Engineer: The target is a winged helix-turn-helix transcriptional regulator from Bacillota.

Target sequence: MNTEEAQCPIETTLRMINGKWKLRIIKELLHSNIRFGQILKNIPDISPKVLSQQLKEMEEDGIIERIVISEMPPNVEYVLTDMGESLLNVFKEIKRWGMFNLLNYEKKSVKCLQCRQCQDTKYNC

Starting minibinder: SMREEFNALLRRYDELMREIEELMREMERRGASPKLRRNAQNLYMLVAKMRRIAERLRDEGMGEYIPDTEESLRRMQEARESNKAAM

Backbone model:
């Protein structure tokens, strides 16, 4: 994260998680460290090139950490940093807002009910 | 029970952390390279972090995530063996 001349904390935070892929990658890291190949399996529509670029950006922003834990064979794991983990509370509030404001039982257009993350009542969905 | 399963997992993380600490002590005694020692330290810190996450999941009652933590534990155990072999 660039600490020089930050303009708005909200805008800066949203930029760090913006785009099609970063929230999905964060979701994969919520409960475990994970290897590059496993992320590809879990997000099958992302290409390896795009995933590599996304992970690099997220590491530069301080949200994730790339950790080498052995060399023979090379073993690299990705994990949320403490800053990245603190985004869980932001995620919870965004989801709560979306559940309240974007769900419409009468229209039956609720996509969140098909999402595994939103079926977890432990987060007050 | 789900709580008992998490408690068993926490004990396995604790055991692995102790094993990695012994490995790091052996690396110090044998004068292992800074890179090898750094990798072992990284592994210890990752296992400690995963233990913290598992403890949080236990306290929040999220037993559905136990299989993912089991796979992670196996990978970290493999990394310990790889670090030991590289010494």
């Amino acid at each position: 994260m660039n600490t020089e001349e930050a303009q708005c904390p909200i805008e800066t935070t949203l930029r760090m998680i913006n785009g099609k892929w970063k929230l999905r990658i964060i979701k994969e890291l919520l409960h475990s460290n994970i290897r590059f190949g496993q992320i590809l399996k879990n997000i099958p529509d992302i290409s390896p090139k795009v995933l590599s670029q996304q992970l690099k950006e997220m590491e530069e922003d301080g949200i994730i950490e790339r950790i080498v834990i052995s060399e023979m064979p090379p073993n690299v794991e990705y994990v949320l940093t403490d800053m990245g983990e603190s985004l869980l509370n932001v995620f919870k509030e965004i989801k709560r807002w979306g559940m309240f404001n974007l769900l419409n039982y009468e229209k039956k257009s609720v996509k969140c009910l098909q999402c595994r993350q939103c079926q977890d009542t432990k987060y007050n969905c | 029970s789900m709580r008992e399963e998490f408690n068993a997992l926490l004990r396995r993380y604790d055991e692995l952390m102790r094993e990695i600490e012994e490995l790091m002590r052996e690396m110090e005694r044998r004068g292992a390279s800074p890179k090898l020692r750094r990798n072992a330290q990284n592994l210890y810190m990752l296992v400690a972090k995963m233990r913290r996450i598992a403890e949080r999941l236990r306290d929040e009652g999220m037993g559905e995530y136990i299989p993912d933590t089991e796979e992670s534990l196996r990978r970290m155990q493999e990394a310990r063996e790889s670090n030991k072999a590289a010494m």

Analyst: Every structure and change in binding here is predicted, not measured.

Engineer: Does editing the binder with p.Met62Val and p.Ala79His enhance predicted binding?

Analyst: No, it sharply reduces predicted binding. In the parent, loop residue Met62 grazes target His31, and Ala79 in helix 3 rests against target Ile69. Histidine may be too bulky there, but the candidate has no reliable pose to check.

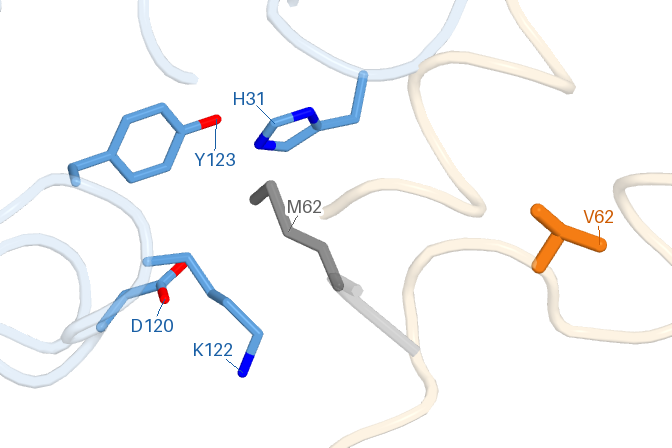
Binder p.Met62Val overlaid on the parent's pose near target His31, with the old side chain gray, the new one orange and target residues blue. These views use one predicted model apiece and draw its polar contacts as dashes; the description keeps to bonds found in a majority of the models.

Engineer: Is predicted binding impaired by p.Lys49Phe with p.Thr69Gln?

Analyst: Yes, severely, and the modelled placement becomes uncertain. The parent's Lys49, in helix 2, lies against target Val79, hydrogen-bonds to the Leu80 backbone and forms salt bridges with Asp82 and Glu85. Phenylalanine cannot supply those polar bonds. Binder Thr69 only brushes target His31, so I suspect the lysine's loss.

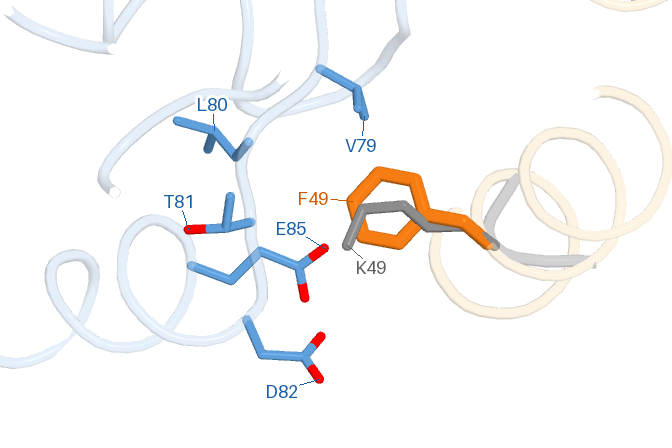
Binder p.Lys49Phe overlaid on the parent's pose near target Val79, Leu80, Asp82 and Glu85.

Engineer: Claim: p.Lys49Asn with p.Ala79His is predicted to bind better than the parent. Agree or disagree?

Analyst: Disagree; predicted binding is far worse, without a dependable pose. Asparagine is polar but short and neutral, a poor substitute for lysine beside the target's acids. Histidine again replaces the small Ala79 beside target Ile69, so either edit could be responsible.

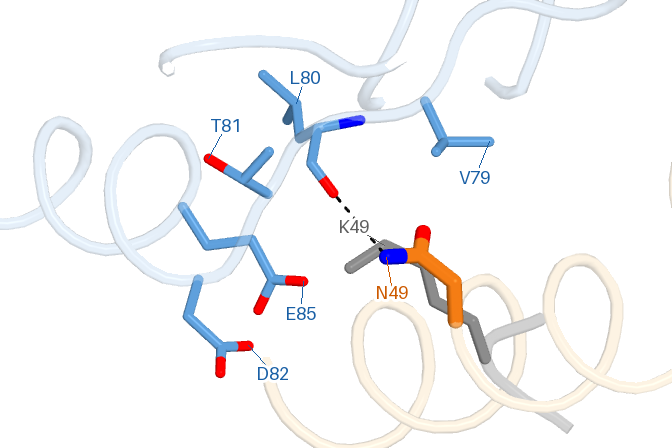
Binder p.Lys49Asn near target Val79, Leu80, Asp82 and Glu85.

Engineer: In what direction, if any, would p.Ser72Lys with p.Asn83Thr move predicted binding?

Analyst: It stays about put, and the parent is kept. In helix 3, Ser72 hydrogen-bonds to target Asn33, whereas lysine bonds to that residue's backbone and to Ser32. Thr83 loses Asn83's hold on target Ser70 and the Ile69 backbone, but binder Asn39 picks up that backbone bond. Gains and losses may cancel.

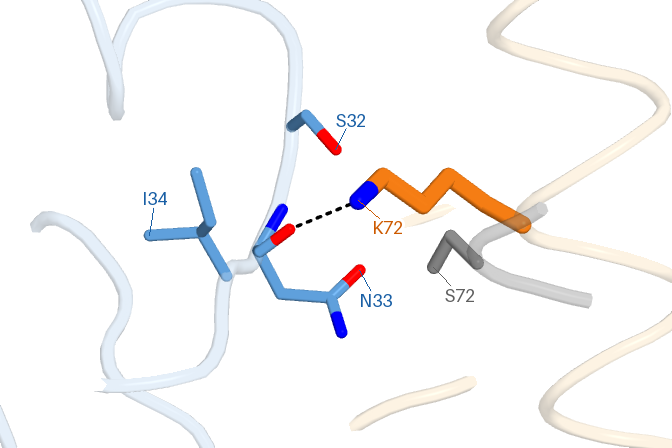
Binder p.Ser72Lys near target Ser32, Asn33 and Ile34.

Engineer: Would you expect p.Leu46Tyr with p.Glu60Arg to destabilise the complex?

Analyst: Yes, the modelled complex is destabilised. Leu46, in helix 2, nestles among target Asn33, Ile69, Glu77 and Val79. Tyrosine keeps those contacts and hydrogen-bonds to Asn33 and Glu77, yet binder Asn39 slips off target Ile69 and Ser70, perhaps displaced by the added bulk. Glu60 has no steady partner, and arginine only skims target Asn124.

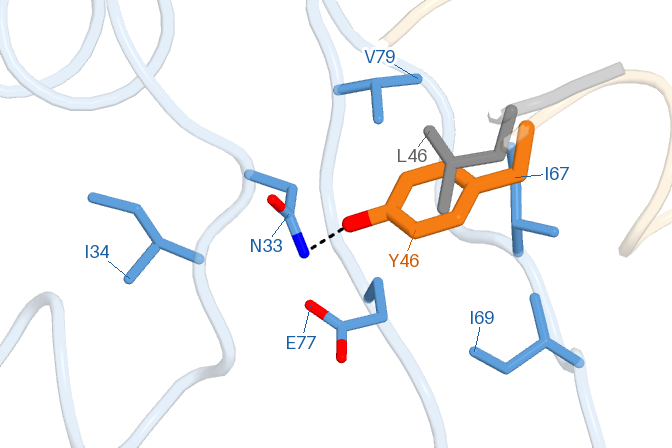
Binder p.Leu46Tyr among target Asn33, Ile69, Glu77 and Val79.

Engineer: I need predicted binding at least as good as the parent's. Does p.Lys35Arg with p.Asn39His clear that bar?

Analyst: No, it falls far short, and its predicted placement is unreliable. In the parent's helix 2, Lys35 forms a salt bridge with target Glu71, while Asn39 hydrogen-bonds to that glutamate and touches Ile69 and Ser70. Arginine preserves the charge, so shape may be the difficulty.

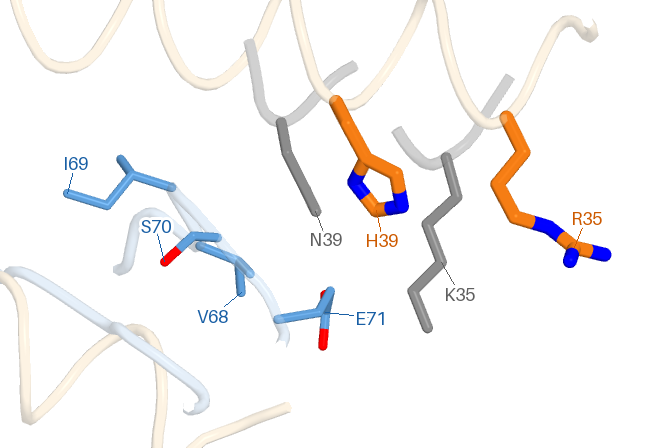
Binder p.Lys35Arg and p.Asn39His overlaid on the parent's pose near target Ile69, Ser70 and Glu71.

Engineer: Does p.Ser72Leu with p.Arg75Met enhance predicted binding?

Analyst: No, it greatly reduces predicted binding. Arg75, in helix 3, hydrogen-bonds to the target's Asn33 backbone and pairs with Glu77, despite lying against the like-charged Arg35. Methionine keeps only the Arg35 contact. Leu72 leans on target Ser32 but loses serine's bond to Asn33. This patch apparently needs polar partners.

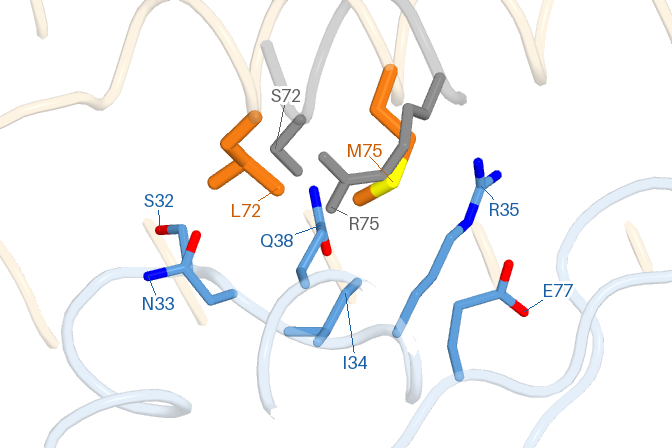
Binder p.Ser72Leu and p.Arg75Met near target Ser32, Asn33, Arg35 and Glu77.

Engineer: Is predicted binding impaired by p.Asn39Tyr with p.Arg52Tyr?

Analyst: Yes, heavily, and no trustworthy pose emerges. Tyrosine may not fit where the compact Asn39 bonds to target Glu71. Arg52, also in helix 2, only just reaches target Asp82 and Glu85, though replacing it removes a complementary charge.

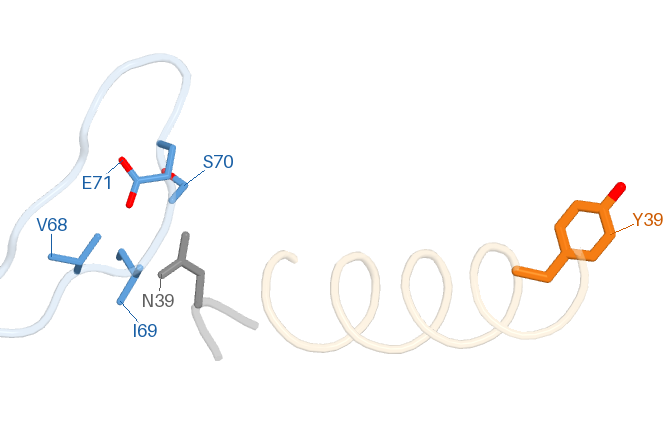
Binder p.Asn39Tyr overlaid on the parent's pose near target Ile69, Ser70 and Glu71.

Engineer: Claim: p.Asn39Tyr with p.Arg75Lys is predicted to bind better than the parent. Agree or disagree?

Analyst: Disagree; predicted binding is much worse and the pose unresolved. Tyr39 may again be too large. Lysine stays positive but lacks arginine's branched tip, which suits bonding to target Glu77 and the Asn33 backbone together.

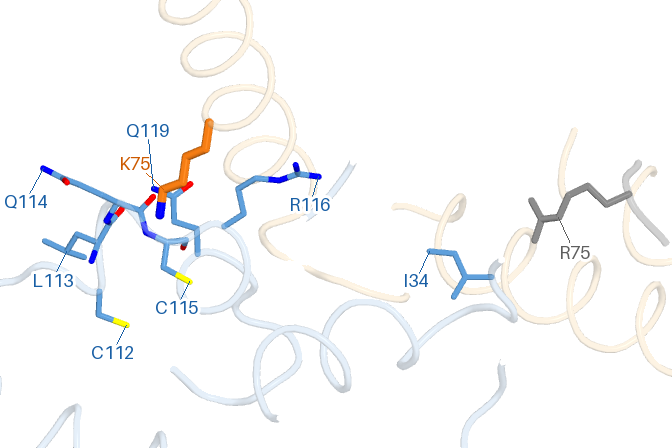
Binder p.Arg75Lys overlaid on the parent's pose, with target Ile34, Gln114, Cys115 and Arg116.

Engineer: In what direction, if any, would p.Arg37Gln with p.Leu46Ala move predicted binding?

Analyst: Upward, and this candidate becomes the parent. Position 37, in helix 2, makes no lasting target contact either way. Ala46 gives up leucine's packing but bonds through its backbone to target Asn33. Binder Ile53 now meets target Ser32, Arg56 bonds to the Leu30 backbone, and Met76 meets Asn33, while binder Asn39 and Ser72 lose contacts. The helices may settle differently, but neither edit can be credited alone.

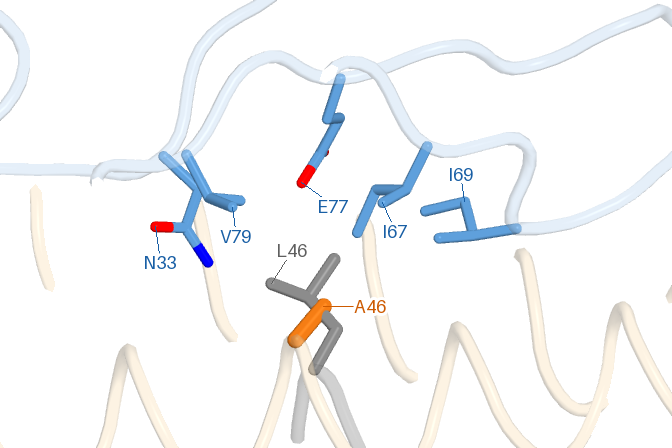
Binder p.Leu46Ala among target Asn33, Ile69, Glu77 and Val79.

Engineer: Would you expect p.Lys35Glu with p.Arg75Lys to destabilise the complex?

Analyst: Yes, the complex is predicted to be less stable. Glu35 replaces a salt bridge to target Glu71 with a likely repulsion. Lys75 retains none of arginine's steady contacts with target Asn33 and Glu77, suggesting that charge alone is insufficient there.

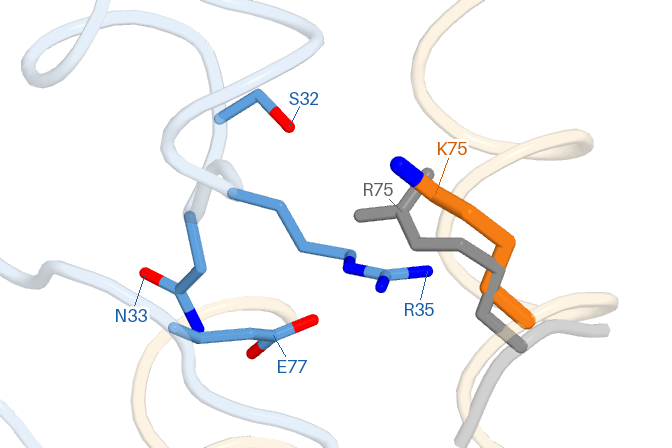
Binder p.Arg75Lys near target Asn33, Arg35 and Glu77.

Engineer: I need to at least match the parent's predicted binding. Does p.Asn39Phe with p.Asn42Phe manage that?

Analyst: No, the prediction falls well short, with no convincing pose. Asn39 bonds to target Glu71, while Asn42, a helical turn away, touches target Ile67 and bonds to the Val68 backbone. Exposed strand backbone favors a polar partner, and phenylalanine can replace neither bond.

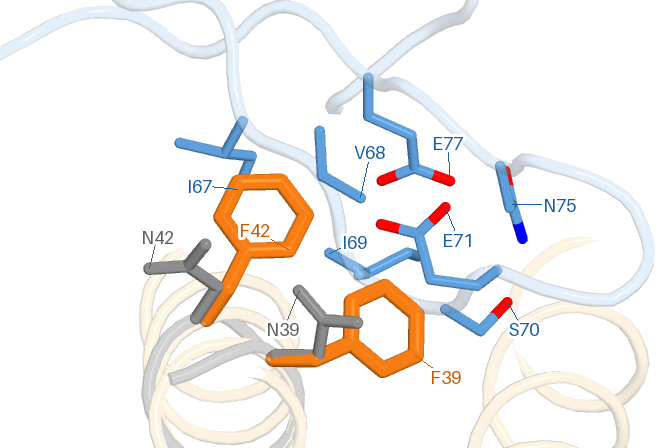
Binder p.Asn39Phe and p.Asn42Phe overlaid on the parent's pose near target Ile67, Val68 and Glu71.

Engineer: Does p.Asn39Ala with p.Asn83Leu enhance predicted binding?

Analyst: No, predicted binding drops steeply. Ala39 loses the bond to target Glu71 and scarcely reaches Ile69. Leu83 abandons target Ser70 and the Ile69 backbone. Binder Lys49, Ala79 and Ser82 also lose contacts. Since even a small residue at 39 fares poorly here, bulk is probably not the whole explanation.

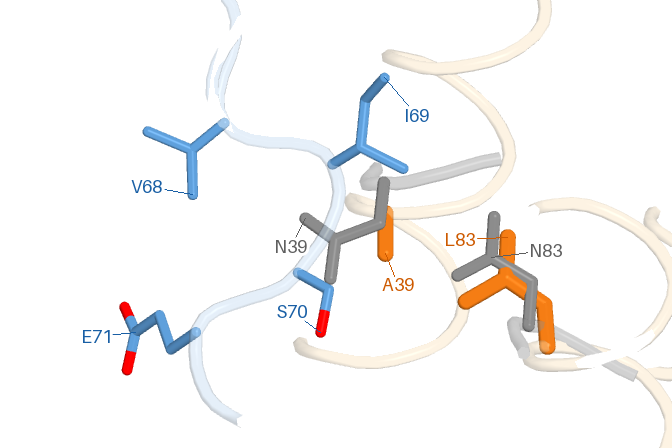
Binder p.Asn39Ala and p.Asn83Leu near target Ile69, Ser70 and Glu71.

Engineer: Is predicted binding impaired by p.Arg75Leu with p.Met76Val?

Analyst: Yes, strongly, and the pose is in doubt. Leucine cannot reproduce Arg75's bonds to target Glu77 and the Asn33 backbone. Valine may be too short to reach target Asn33 as Met76 does, and it is less suited to a helix.

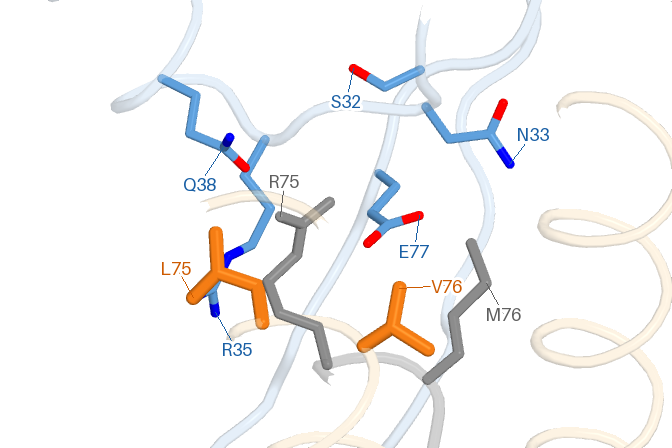
Binder p.Arg75Leu and p.Met76Val near target Asn33, Arg35 and Glu77.

Engineer: Claim: p.Met45Arg with p.Glu64Trp is predicted to bind better than the parent. Agree or disagree?

Analyst: Disagree; predicted binding is about equal, so the parent stays. In helix 2, Arg45 trades methionine's contact with target Ile67 for a salt bridge with target Glu65. In helix 3, Glu64 grazes target Arg116, whereas tryptophan bonds to it through the backbone and lies against Gln117. These new contacts bring no evident net gain.

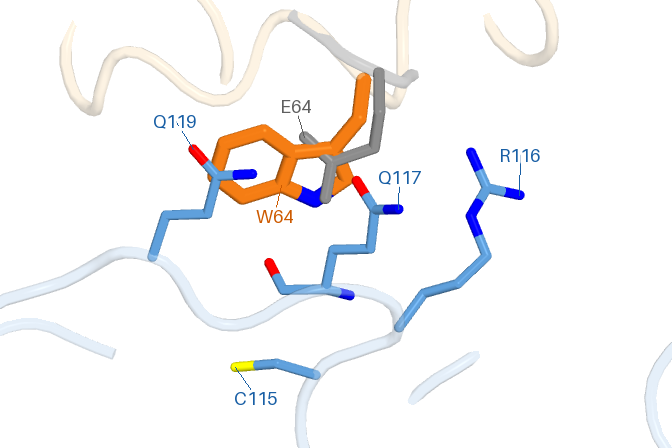
Binder p.Glu64Trp near target Cys115, Arg116 and Gln117.

Engineer: In what direction, if any, would p.Ala46Leu with p.Asn83His move predicted binding?

Analyst: Upward, making this the parent. Leucine trades alanine's backbone bond for a fit among target Asn33, Ile67, Ile69 and Glu77. His83 keeps the bond to the target's Ile69 backbone. Binder Asn39 regains target Ile69 and binder Tyr65 bonds to the Arg116 backbone, though binder Lys35 loses its salt bridge. Leucine's return suggests that the earlier gain need not have come from alanine.

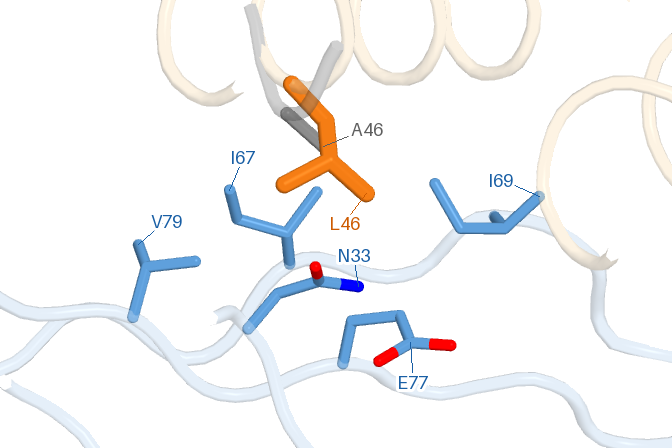
Binder p.Ala46Leu among target Asn33, Ile67, Ile69 and Glu77.

Engineer: Would you expect p.Asn39Val with p.Ile53Leu to destabilise the complex?

Analyst: Yes, I expect marked destabilisation, and the candidate cannot be placed reliably. Valine is near Asn39's size but cannot hydrogen-bond to target Glu71. Ile53, in helix 2, sits against target His31, where leucine's different branching might also matter.

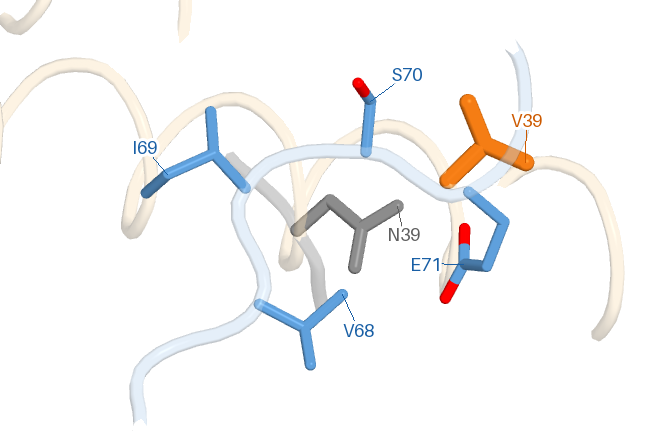
Binder p.Asn39Val overlaid on the parent's pose near target Ile69, Ser70 and Glu71.

Engineer: Which design comes out best?

Analyst: The current parent, carrying p.Arg37Gln and p.Asn83His with Leu46 restored, is predicted to bind far better than the start and has a well-defined modelled interface.

Final sequence: SMREEFNALLRRYDELMREIEELMREMERRGASPKLQRNAQNLYMLVAKMRRIAERLRDEGMGEYIPDTEESLRRMQEARESHKAAM

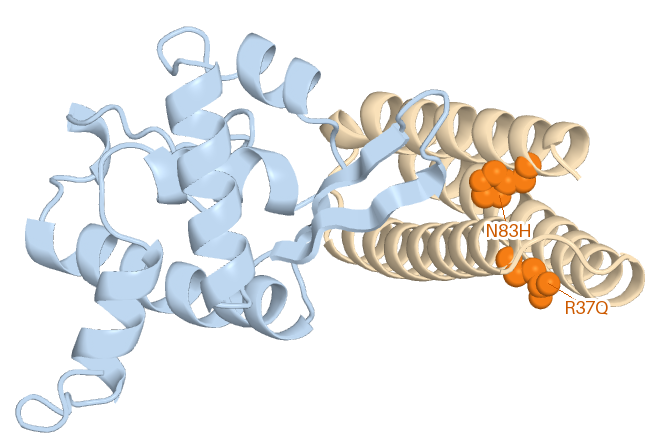
The final complex, with the target pale blue, the binder pale orange and side chains differing from the start as orange spheres.

Engineer: What does this target want from a binder?

Analyst: The predictions favor polar anchors around a modest hydrophobic centre. Keep binder Asn39 for target Glu71, Asn42 for the Val68 backbone, Lys49 for Asp82 and Glu85, and Arg75 for Glu77 and the Asn33 backbone. Every candidate replacing one of these fares worse, although edits always come in pairs, so individual blame is inferred.

Binder Leu43 and Leu46 cover target Ile69, with alanine also tolerated at 46, while binder Ile53, Leu57 and Tyr65 gather around target His31. Binder positions 72 and 83 suit hydrogen-bonding side chains, serine and histidine in the best design.

The predictions argue against aromatic or nonpolar replacements for the anchors, lysine at 75, an acid at 35 facing target Glu71, and probably extra bulk at 46 or 79.